Biochemist: The target is a HypC/HybG/HupF family hydrogenase formation chaperone from Thermodesulfobacteriaceae: MCLAYPYQILEITGPFTAKATVDGVSKEIYISLIGEPLRPGDWVLVHVDFAIQKIDEKTALETLKAYYEIFSKQYI

The binder is an antibody Fv, numbered sequentially along each chain, starting as: VH: QVQLVQSGAEVKKPGASVKVSCKAFGYTFTSYDIHWVRQAPGQGLEWVGWITPKFGNTNYAQKFQGRVTMTRDTSISTAYMELSRLRSDDTAVYYCARGGENTYGLVIWGQGTMVTVSS VL: DIQMTQSPSSVSASVGDRVTIACRASESVYSLVNWYQQRPGKAPQLLIYATSILHSGVPSRFSGSGSGTDFTLTINSLQPEDFATYYCQQSRSLLWTFGGGTKLEIK

Co-folded model of the target and the binder:
């Protein structure tokens, strides 16, 4: 299963690159697939180091909660 | 074993600066952000800021803007926090801490560094 | 900065009691609230993250709930090792903040 994970933009580092973070994990991502401007504080879904979709904060945080539930645990 | 080891206790006079180190062991230092949290004697926890060791980006609590600088040296897996223009109410234990995989809290804590500011 | 207001500041209870600790955010933090336990002389330890998810190794007598601005930590059937100080913390923003703490003392 391929998962896209929410990341928050820390810094735009070039026309096609940005530094992004979520909960203490940071990486450089490619933003060339996003057809609109991005700024520090914006949220994106990231798959294999590419931002694939800009999302709003509420959606990002709800998505994170859902992933936390999955990752934290097994269903009994 | 994953571990954060901090530098030893410091005694400083008001107006001085202090630089506390936090060396990481047992994991890839650049993969996780480092947070700094302090606790004055008998008081609660106070978040100071964080740094992304991979990039060196920082965010500081408003209270510490202009007085704190967080840096790192990736070649020795070490993060630093420097606090300047010290005053007596900066007396506290200073912790560095790291998040866990797919968690959003501080899972790994250093042992703490006591910084005492006295005239 | 998002303020986290924690109450009560202290509580006395007996082994076997049920205790609830409250935390209120000055603006919505959605479900991005963590809880820490700190025993005297020790560094804090993560207890709950994302409001209600128990960190690995945390006993099931601990639970968390809430959303938006109002959050609670509940300890069912207190054990001797649960007497400690508890802190809530928000991670919605890049500027994290802790609550003032709640000291849980043995009666």
């Amino acid at each position: 299963m391929c998962l896209a994970y929410p990341y928050q933009i820390l810094e735009i580092t070039g026309p096609f690159t940005a530094k992004a973070t979520v909960d203490g994990v940071s990486k450089e991502i490619y933003i060339s697939l996003i057809g609109e401007p991005l700024r520090p504080g914006d949220w994106v879904l990231v798959h294999v180091d590419f931002a694939i979709q800009k999302i709003d904060e509420k959606t990002a945080l709800e998505t994170l909660k859902a992933y936390y539930e999955i990752f934290s645990k097994q269903y009994i | 074993q994953v571990q954060l080891v901090q530098s030893g206790a410091e005694v400083k006079k008001p107006g001085a600066s202090v630089k506390v180190s936090c060396k990481a062991f047992g994991y890839t230092f650049t993969s996780y952000d480092i947070h700094w949290v302090r606790q004055a004697p008998g008081q609660g926890l106070e978040w100071v800021g964080w740094i992304t060791p991979k990039f060196g980006n920082t965010n500081y609590a408003q209270k510490f803007q202009g007085r704190v600088t967080m840096t790192r040296d990736t070649s020795i897996s070490t993060a630093y926090m420097e606090l300047s223009r010290l005053r007596s109410d900066d007396t506290a234990v200073y912790y560095c801490a790291r998040g866990g995989e797919n968690t959003y809290g501080l899972v790994i804590w250093g042992q703490g560094t006591m910084v005492t500011v006295s005239s | 900065d998002i303020q986290m207001t924690q109450s009560p500041s202290s509580v006395s209870a007996s082994v076997g009691d049920r205790v609830t600790i409250a935390c209120r955010a000055s603006e919505s933090v959605y479900s991005l609230v963590n809880w820490y336990q700190q025993r005297p002389g020790k560094a804090p330890q993560l207890l709950i993250y994302a409001t209600s998810i128990l960190h690995s190794g945390v006993p099931s007598r601990f639970s968390g709930s809430g959303s938006g601005t109002d959050f609670t930590l509940t300890i069912n059937s207190l054990q001797p090792e649960d007497f400690a100080t508890y802190y809530c913390q928000q991670s919605r923003s890049l500027l994290w903040t802790f609550g003032g703490g709640t000291k849980l003392e043995i009666k």

Where does it sit?

Structural biologist: The heavy chain covers the target's strands and the D23–G24 loop, while the light chain lies mainly along the helical stretch from E57 to E69. All structures and binding effects here are computed, not measured.

Biochemist: Take heavy-chain D33->N with E101->R. D33, in CDR-H1, hydrogen-bonds to target T21, S26 and the G24 backbone; E101, in CDR-H3, has no steady contact. How's binding affected?

Structural biologist: Positively, by prediction, so this becomes the parent sequence. N33 keeps only the G24 contacts, R101 grazes target D23, and heavy-chain N102 gains hydrogen bonds to target Y5 and D23. Removing negative charge near D23 may help, though neither change can take sole credit.

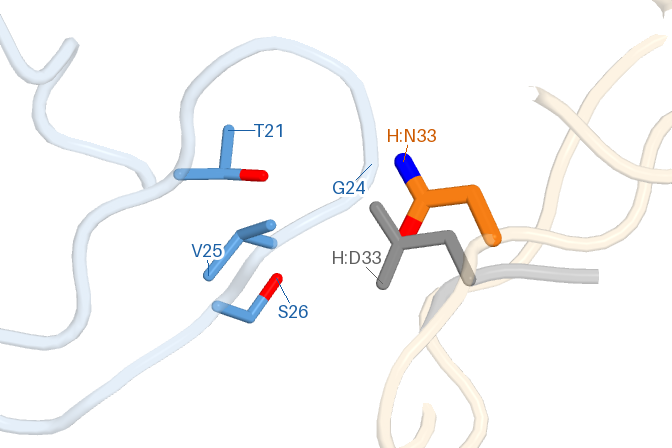
Heavy-chain D33->N is shown with the old side chain gray, the new one orange, and target T21, G24, V25 and S26 blue. Here and below, any dashes link polar atoms that lie close in one sampled model; only those that persist from model to model count as bonds in the text.

Biochemist: Heavy-chain F55, in CDR-H2, rests against target K19, S26, K27 and E28. Does F55->E leave binding intact?

Structural biologist: No, predicted binding is badly impaired, and no reliable pose emerges. Glutamate probably sacrifices nonpolar packing while bringing a like charge toward target E28.

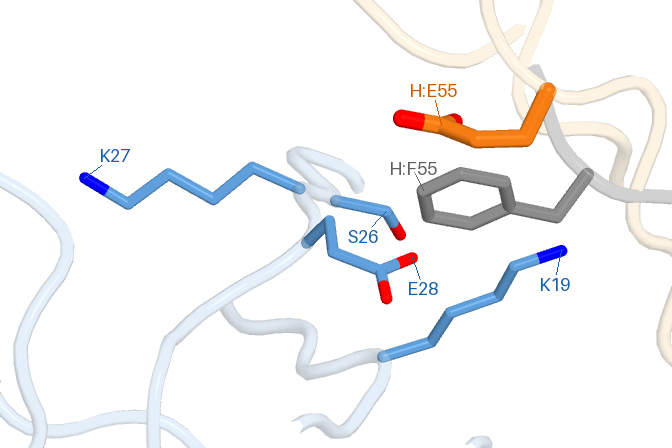
Heavy-chain F55->E is shown with target K19, S26, K27 and E28.

Biochemist: Next, heavy-chain N102->L with light-chain S91->Y. N102 bonds to target Y5 and D23 and touches Y68 and F71; S91, in CDR-L3, lacks a steady contact. How does this mutant rank against the parent sequence?

Structural biologist: Far below it in predicted binding. Its placement is uncertain, so I can't separate a lost polar contact from possible crowding by the tyrosine.

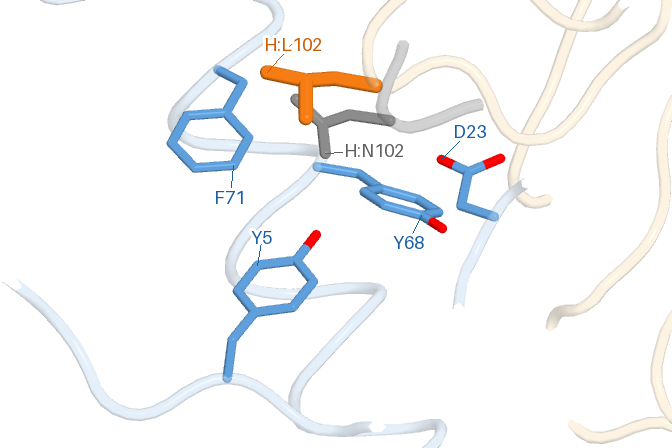
Heavy-chain N102->L is overlaid on the parent pose beside target Y5, D23, Y68 and F71.

Biochemist: Heavy-chain T52, in CDR-H2, just brushes target L10 and S26. If I introduce T52->D, does binding go down?

Structural biologist: Yes, it's predicted to drop sharply. There's no dependable pose, but partly burying a charge beside target L10 could be costly.

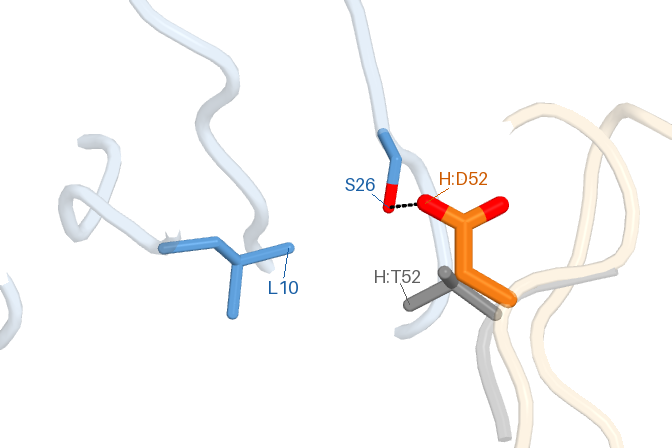
Heavy-chain T52->D appears with target L10 and S26.

Biochemist: Now pair heavy-chain N102->L with Y104->W. N102 has the contacts just described; Y104 lies against target V22, D23, L64 and Y68 and hydrogen-bonds with D23. Tighter or looser?

Structural biologist: Much looser, the prediction says, with the new contacts unresolved. Both mutants containing N102->L fare poorly, which casts suspicion on leucine, but tryptophan's bulk may also matter.

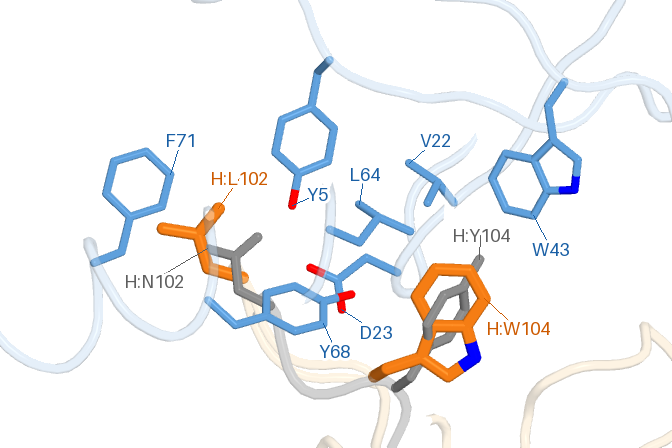
Heavy-chain Y104->W and N102->L appear with target Y5, D23, L64, Y68 and F71.

Biochemist: Heavy-chain Y32, in CDR-H1, skims target G24, and light-chain I53, in CDR-L2, meets target Y68 and E69. Would it bind better or worse with Y32->F and I53->E?

Structural biologist: Far worse, as modelled, and without a trustworthy pose. I suspect the glutamate, which puts an acid near target E69, though this pair doesn't isolate it.

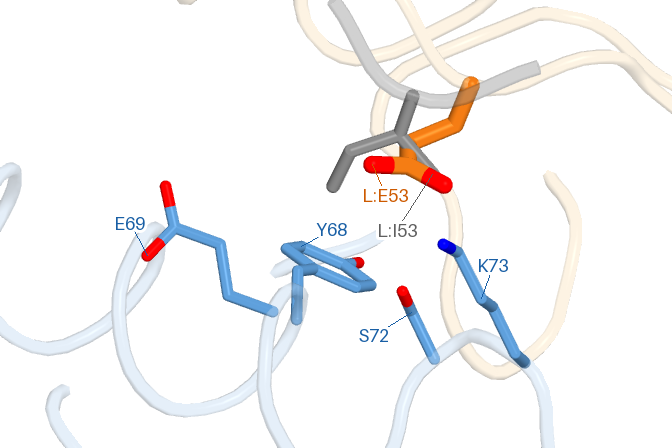
Light-chain I53->E is shown with target Y68, E69, S72 and K73.

Biochemist: In CDR-H3, the T103 backbone bonds to target D23, while Y104 spans the target's loop and helix. How's binding affected by heavy-chain T103->K with Y104->H?

Structural biologist: Very positively in the prediction, and both enter the parent sequence. K103 lightly touches target D23, G24 and Y68; H104 contacts D23 and hydrogen-bonds to Y68. Heavy-chain N33 gains a bond to target T21, while N102 loses its bond to target Y5. Positive charge near D23, a smaller residue at 104, or both may help.

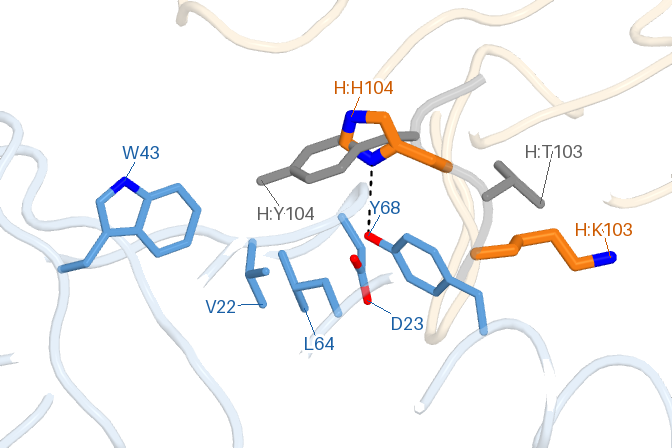
Heavy-chain Y104->H and T103->K appear with target V22, D23, W43, L64 and Y68.

Biochemist: Heavy-chain N102 still touches target F71 and bonds through its backbone to D23. Does N102->P leave binding intact?

Structural biologist: No, it severely impairs predicted binding. The pose is unclear, but proline lacks a backbone NH and restricts the loop's shape, either of which could disrupt the D23 bond.

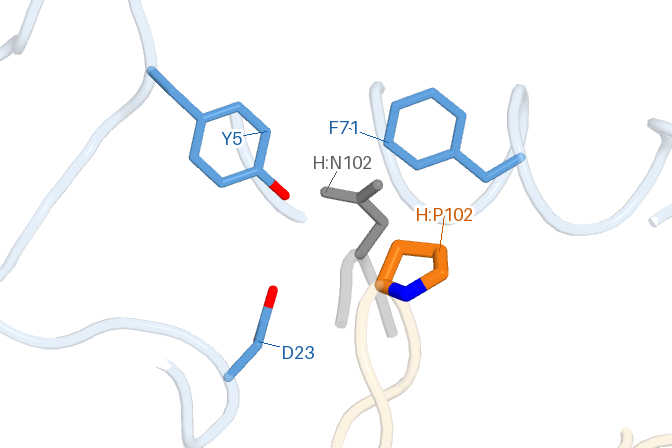
Heavy-chain N102->P is shown with target Y5, D23 and F71.

Biochemist: Try heavy-chain N102->Y at that same spot, plus N57->W in CDR-H2, where N57 hydrogen-bonds to target E11 and K19. Where does that rank?

Structural biologist: Far below the parent sequence in computed binding, with no settled arrangement. Tryptophan probably can't reproduce asparagine's donor and acceptor pairing, but the tyrosine's share is unknown.

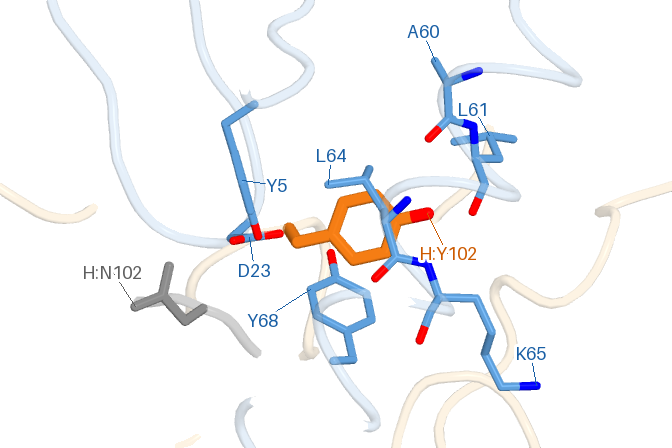
Heavy-chain N102->Y is overlaid on the parent pose with target Y5, D23, L61, L64 and Y68.

Biochemist: Light-chain L32, in CDR-L1, contacts target L61, and light-chain framework residue Y49 contacts target Y68. If I introduce L32->K and Y49->R, does binding go down?

Structural biologist: Yes, a steep drop is expected. The new side chains can't be placed reliably, but both put charges where nonpolar packing seems preferred.

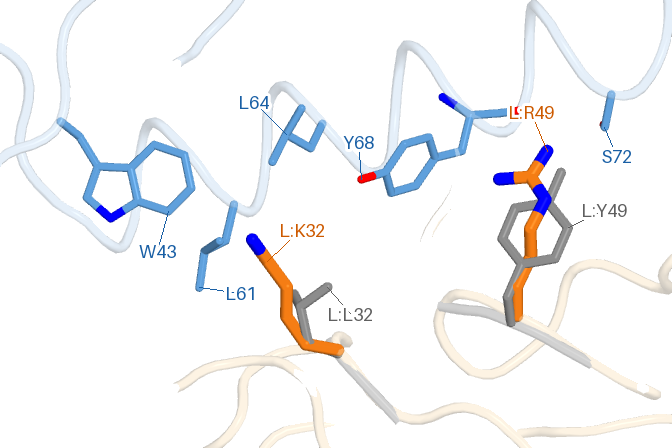
Light-chain L32->K and Y49->R are overlaid on the parent pose with target W43, L61, L64 and Y68.

Biochemist: Heavy-chain N33 now bonds to target T21, S26 and the G24 backbone, and touches V25. Tighter or looser after reverting it, N33->D?

Structural biologist: Much looser, by prediction. Aspartate keeps those hydrogen bonds but loses the V25 contact. Heavy-chain N57 and G100 lose their bonds to target K19 and G24, respectively, and R101 comes off V25. This single change supports a neutral residue at 33, perhaps because an acid is costly to bury near target D23.

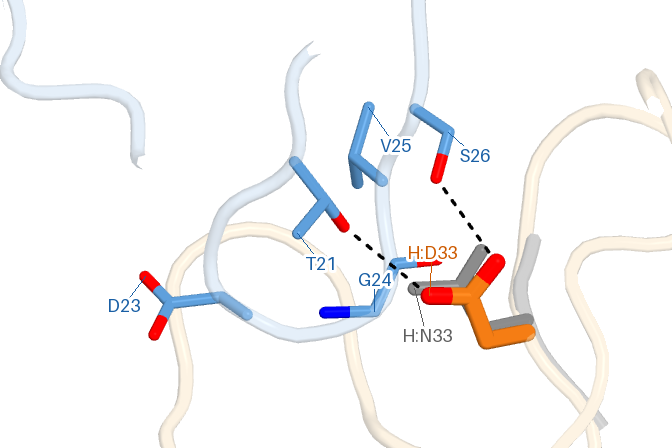
Heavy-chain N33->D appears with target T21, D23, G24, V25 and S26.

Biochemist: Back to light-chain L32, against target L61. Would it bind better or worse after L32->M?

Structural biologist: Better, as modelled, so methionine joins the parent sequence. It touches the same L61, so the contacts don't explain the gain; its flexibility may allow a closer fit.

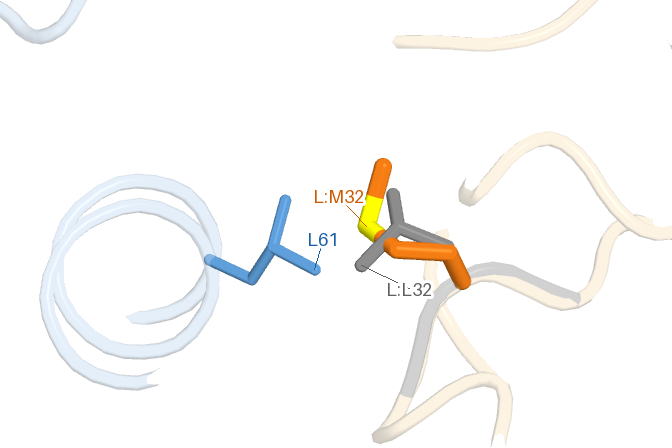
Light-chain L32->M is shown with target L61.

Biochemist: Heavy-chain Y32 now leans on target V25. How's binding affected by Y32->F alone?

Structural biologist: It isn't, really, in the prediction, and tyrosine stays. Phenylalanine also meets V25, so the hydroxyl looks dispensable. That points toward light-chain I53->E in the earlier pair, although the parent sequence differs.

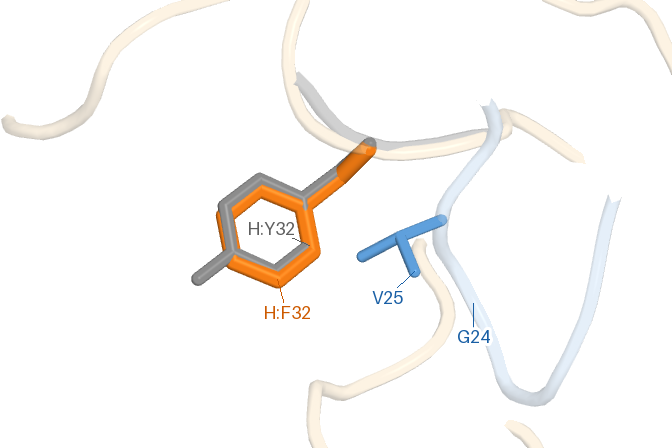
Heavy-chain Y32->F appears with target G24 and V25.

Biochemist: Heavy-chain H104 sits against target D23 and Y68. Does H104->P leave binding intact?

Structural biologist: Yes, and predicted binding improves, making this the parent sequence. Proline keeps the Y68 contact, and light-chain M32 now reaches Y68 too, though light-chain R92 loses some packing against target E57. A compact ring may steady the loop and leave room for its neighbours.

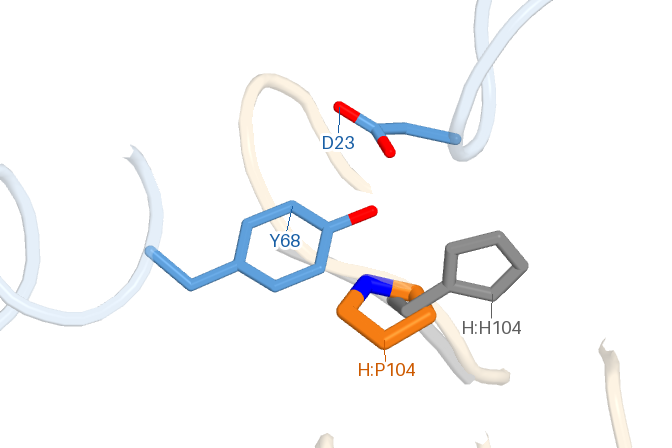
Heavy-chain H104->P is shown with target D23 and Y68.

Biochemist: Heavy-chain K103 only grazes target D23, G24 and Y68. How should K103->M rank?

Structural biologist: Level with the parent sequence in predicted binding, so lysine stays. The M103 backbone bonds to D23, while light-chain Y49 loses contact with Y68. A positive charge at 103 seems unnecessary here.

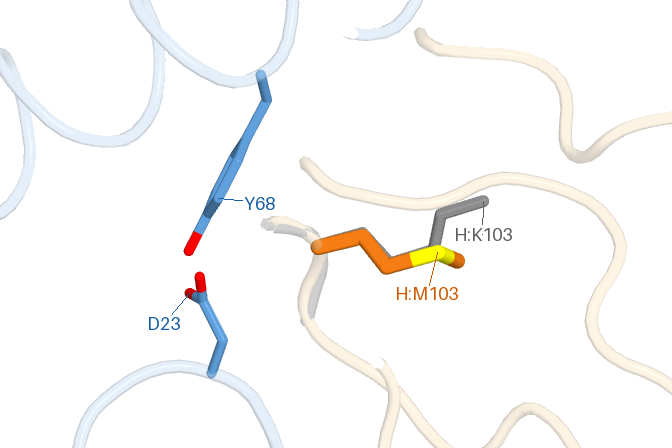
Heavy-chain K103->M appears with target D23 and Y68.

Biochemist: Light-chain S52, in CDR-L2, just reaches target K65. If I introduce S52->H, does binding go down?

Structural biologist: No, it's expected to hold steady, and serine stays. Histidine hydrogen-bonds to target E69, and light-chain S31 gains contact with K65, but light-chain A50 loses K65 and Y49 loses target Y68. The gains and losses may cancel.

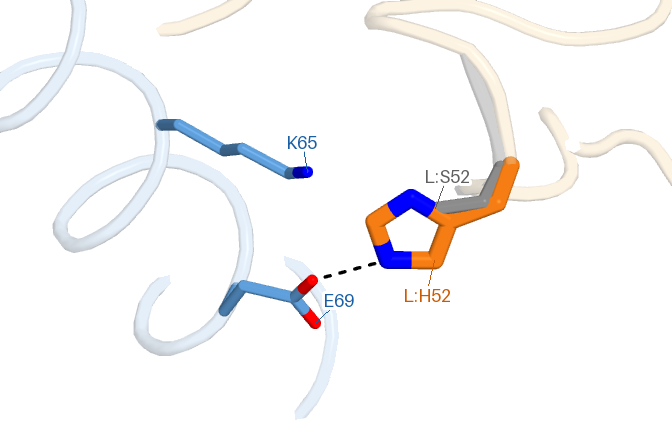
Light-chain S52->H is shown with target K65 and E69.

Biochemist: Heavy-chain N102 currently bonds to target Y5 and D23 and touches F71, while K103 makes only glancing contacts. Tighter or looser after N102->F with K103->R?

Structural biologist: Neither, really, as computed, and the parent sequence stands. F102 nestles against Y5 and F71 and keeps the backbone bond to D23; R103 brushes the target's loop and helix. Aromatic packing may compensate for the lost Y5 hydrogen bond, so bulk at 102 can be tolerated in this setting.

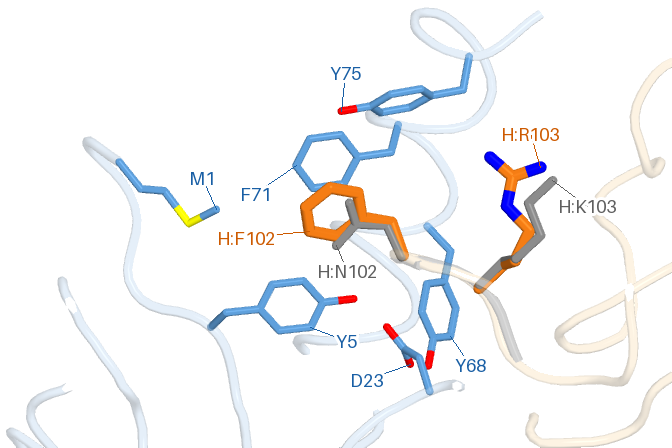
Heavy-chain N102->F and K103->R appear with target Y5, D23, Y68, F71 and Y75.

Biochemist: Take heavy-chain F55->L, where the ring covers target K19 and S26 through E28, with K103->I at that lightly engaged CDR-H3 position. Better or worse?

Structural biologist: Neither; predicted binding is similar, and the pair isn't kept. L55 contacts K19, S26 and K27 and adds a backbone bond to K19, which heavy-chain N57 stops bonding to. I103 grazes the same residues as lysine. Given the glutamate result, nonpolar character probably matters more than aromaticity at 55.

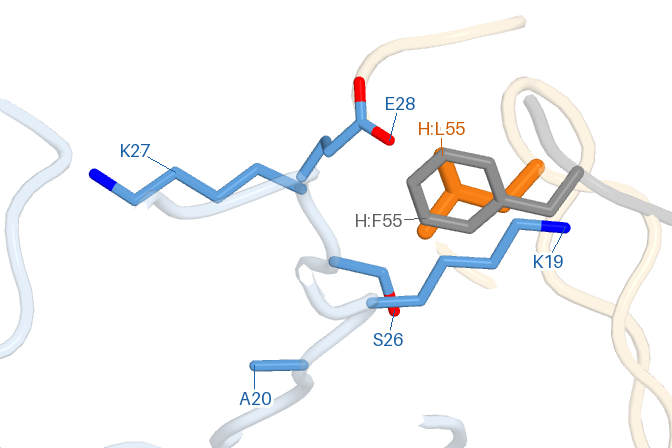
Heavy-chain F55->L is shown with target K19, A20, S26, K27 and E28.

Biochemist: Which design comes out best overall?

Structural biologist: The one carrying heavy-chain D33->N, E101->R, T103->K and Y104->P, plus light-chain L32->M. It's predicted to bind far better than the start, with a confidently modelled interface: VH: QVQLVQSGAEVKKPGASVKVSCKAFGYTFTSYNIHWVRQAPGQGLEWVGWITPKFGNTNYAQKFQGRVTMTRDTSISTAYMELSRLRSDDTAVYYCARGGRNKPGLVIWGQGTMVTVSS VL: DIQMTQSPSSVSASVGDRVTIACRASESVYSMVNWYQQRPGKAPQLLIYATSILHSGVPSRFSGSGSGTDFTLTINSLQPEDFATYYCQQSRSLLWTFGGGTKLEIK

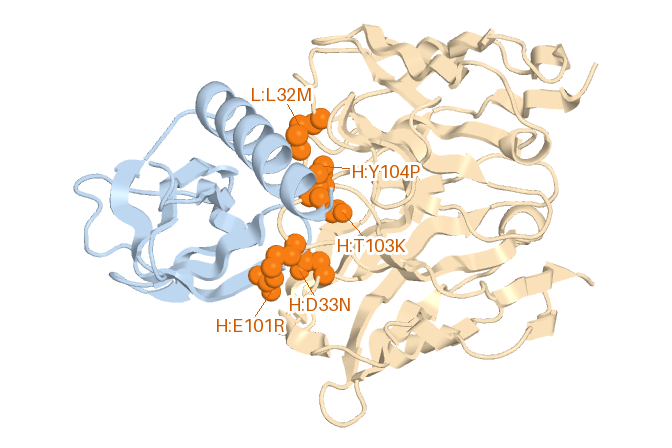
The final complex shows the target in pale blue and the binder in pale orange, with side chains that differ from the start as orange spheres.

Biochemist: So what does this target want from a binder?

Structural biologist: Along the target's strands, the predictions favor neutral hydrogen-bonding groups beside nonpolar ones. That means heavy-chain N33 at target T21, G24 and S26, probably heavy-chain N57 at target E11 and K19, and a hydrophobic residue at heavy-chain 55.

In CDR-H3, they favor backbone bonds to target D23 and G24, with compact P104 against target Y68. Heavy-chain 103 is permissive, and 102 takes asparagine or, at least alongside R103 and P104, phenylalanine. On the helix, the favored design sets light-chain M32, Y49 and I53 against the surface around target L61 and Y68, with a salt bridge from light-chain R92 to target E57.

The predictions argue most clearly against acids at heavy-chain 33, 52 and 55, and proline at 102. Charges at light-chain 32, 49 and 53 also look risky, as do heavy-chain L102, Y102, W57 and W104, but that evidence comes only from paired changes.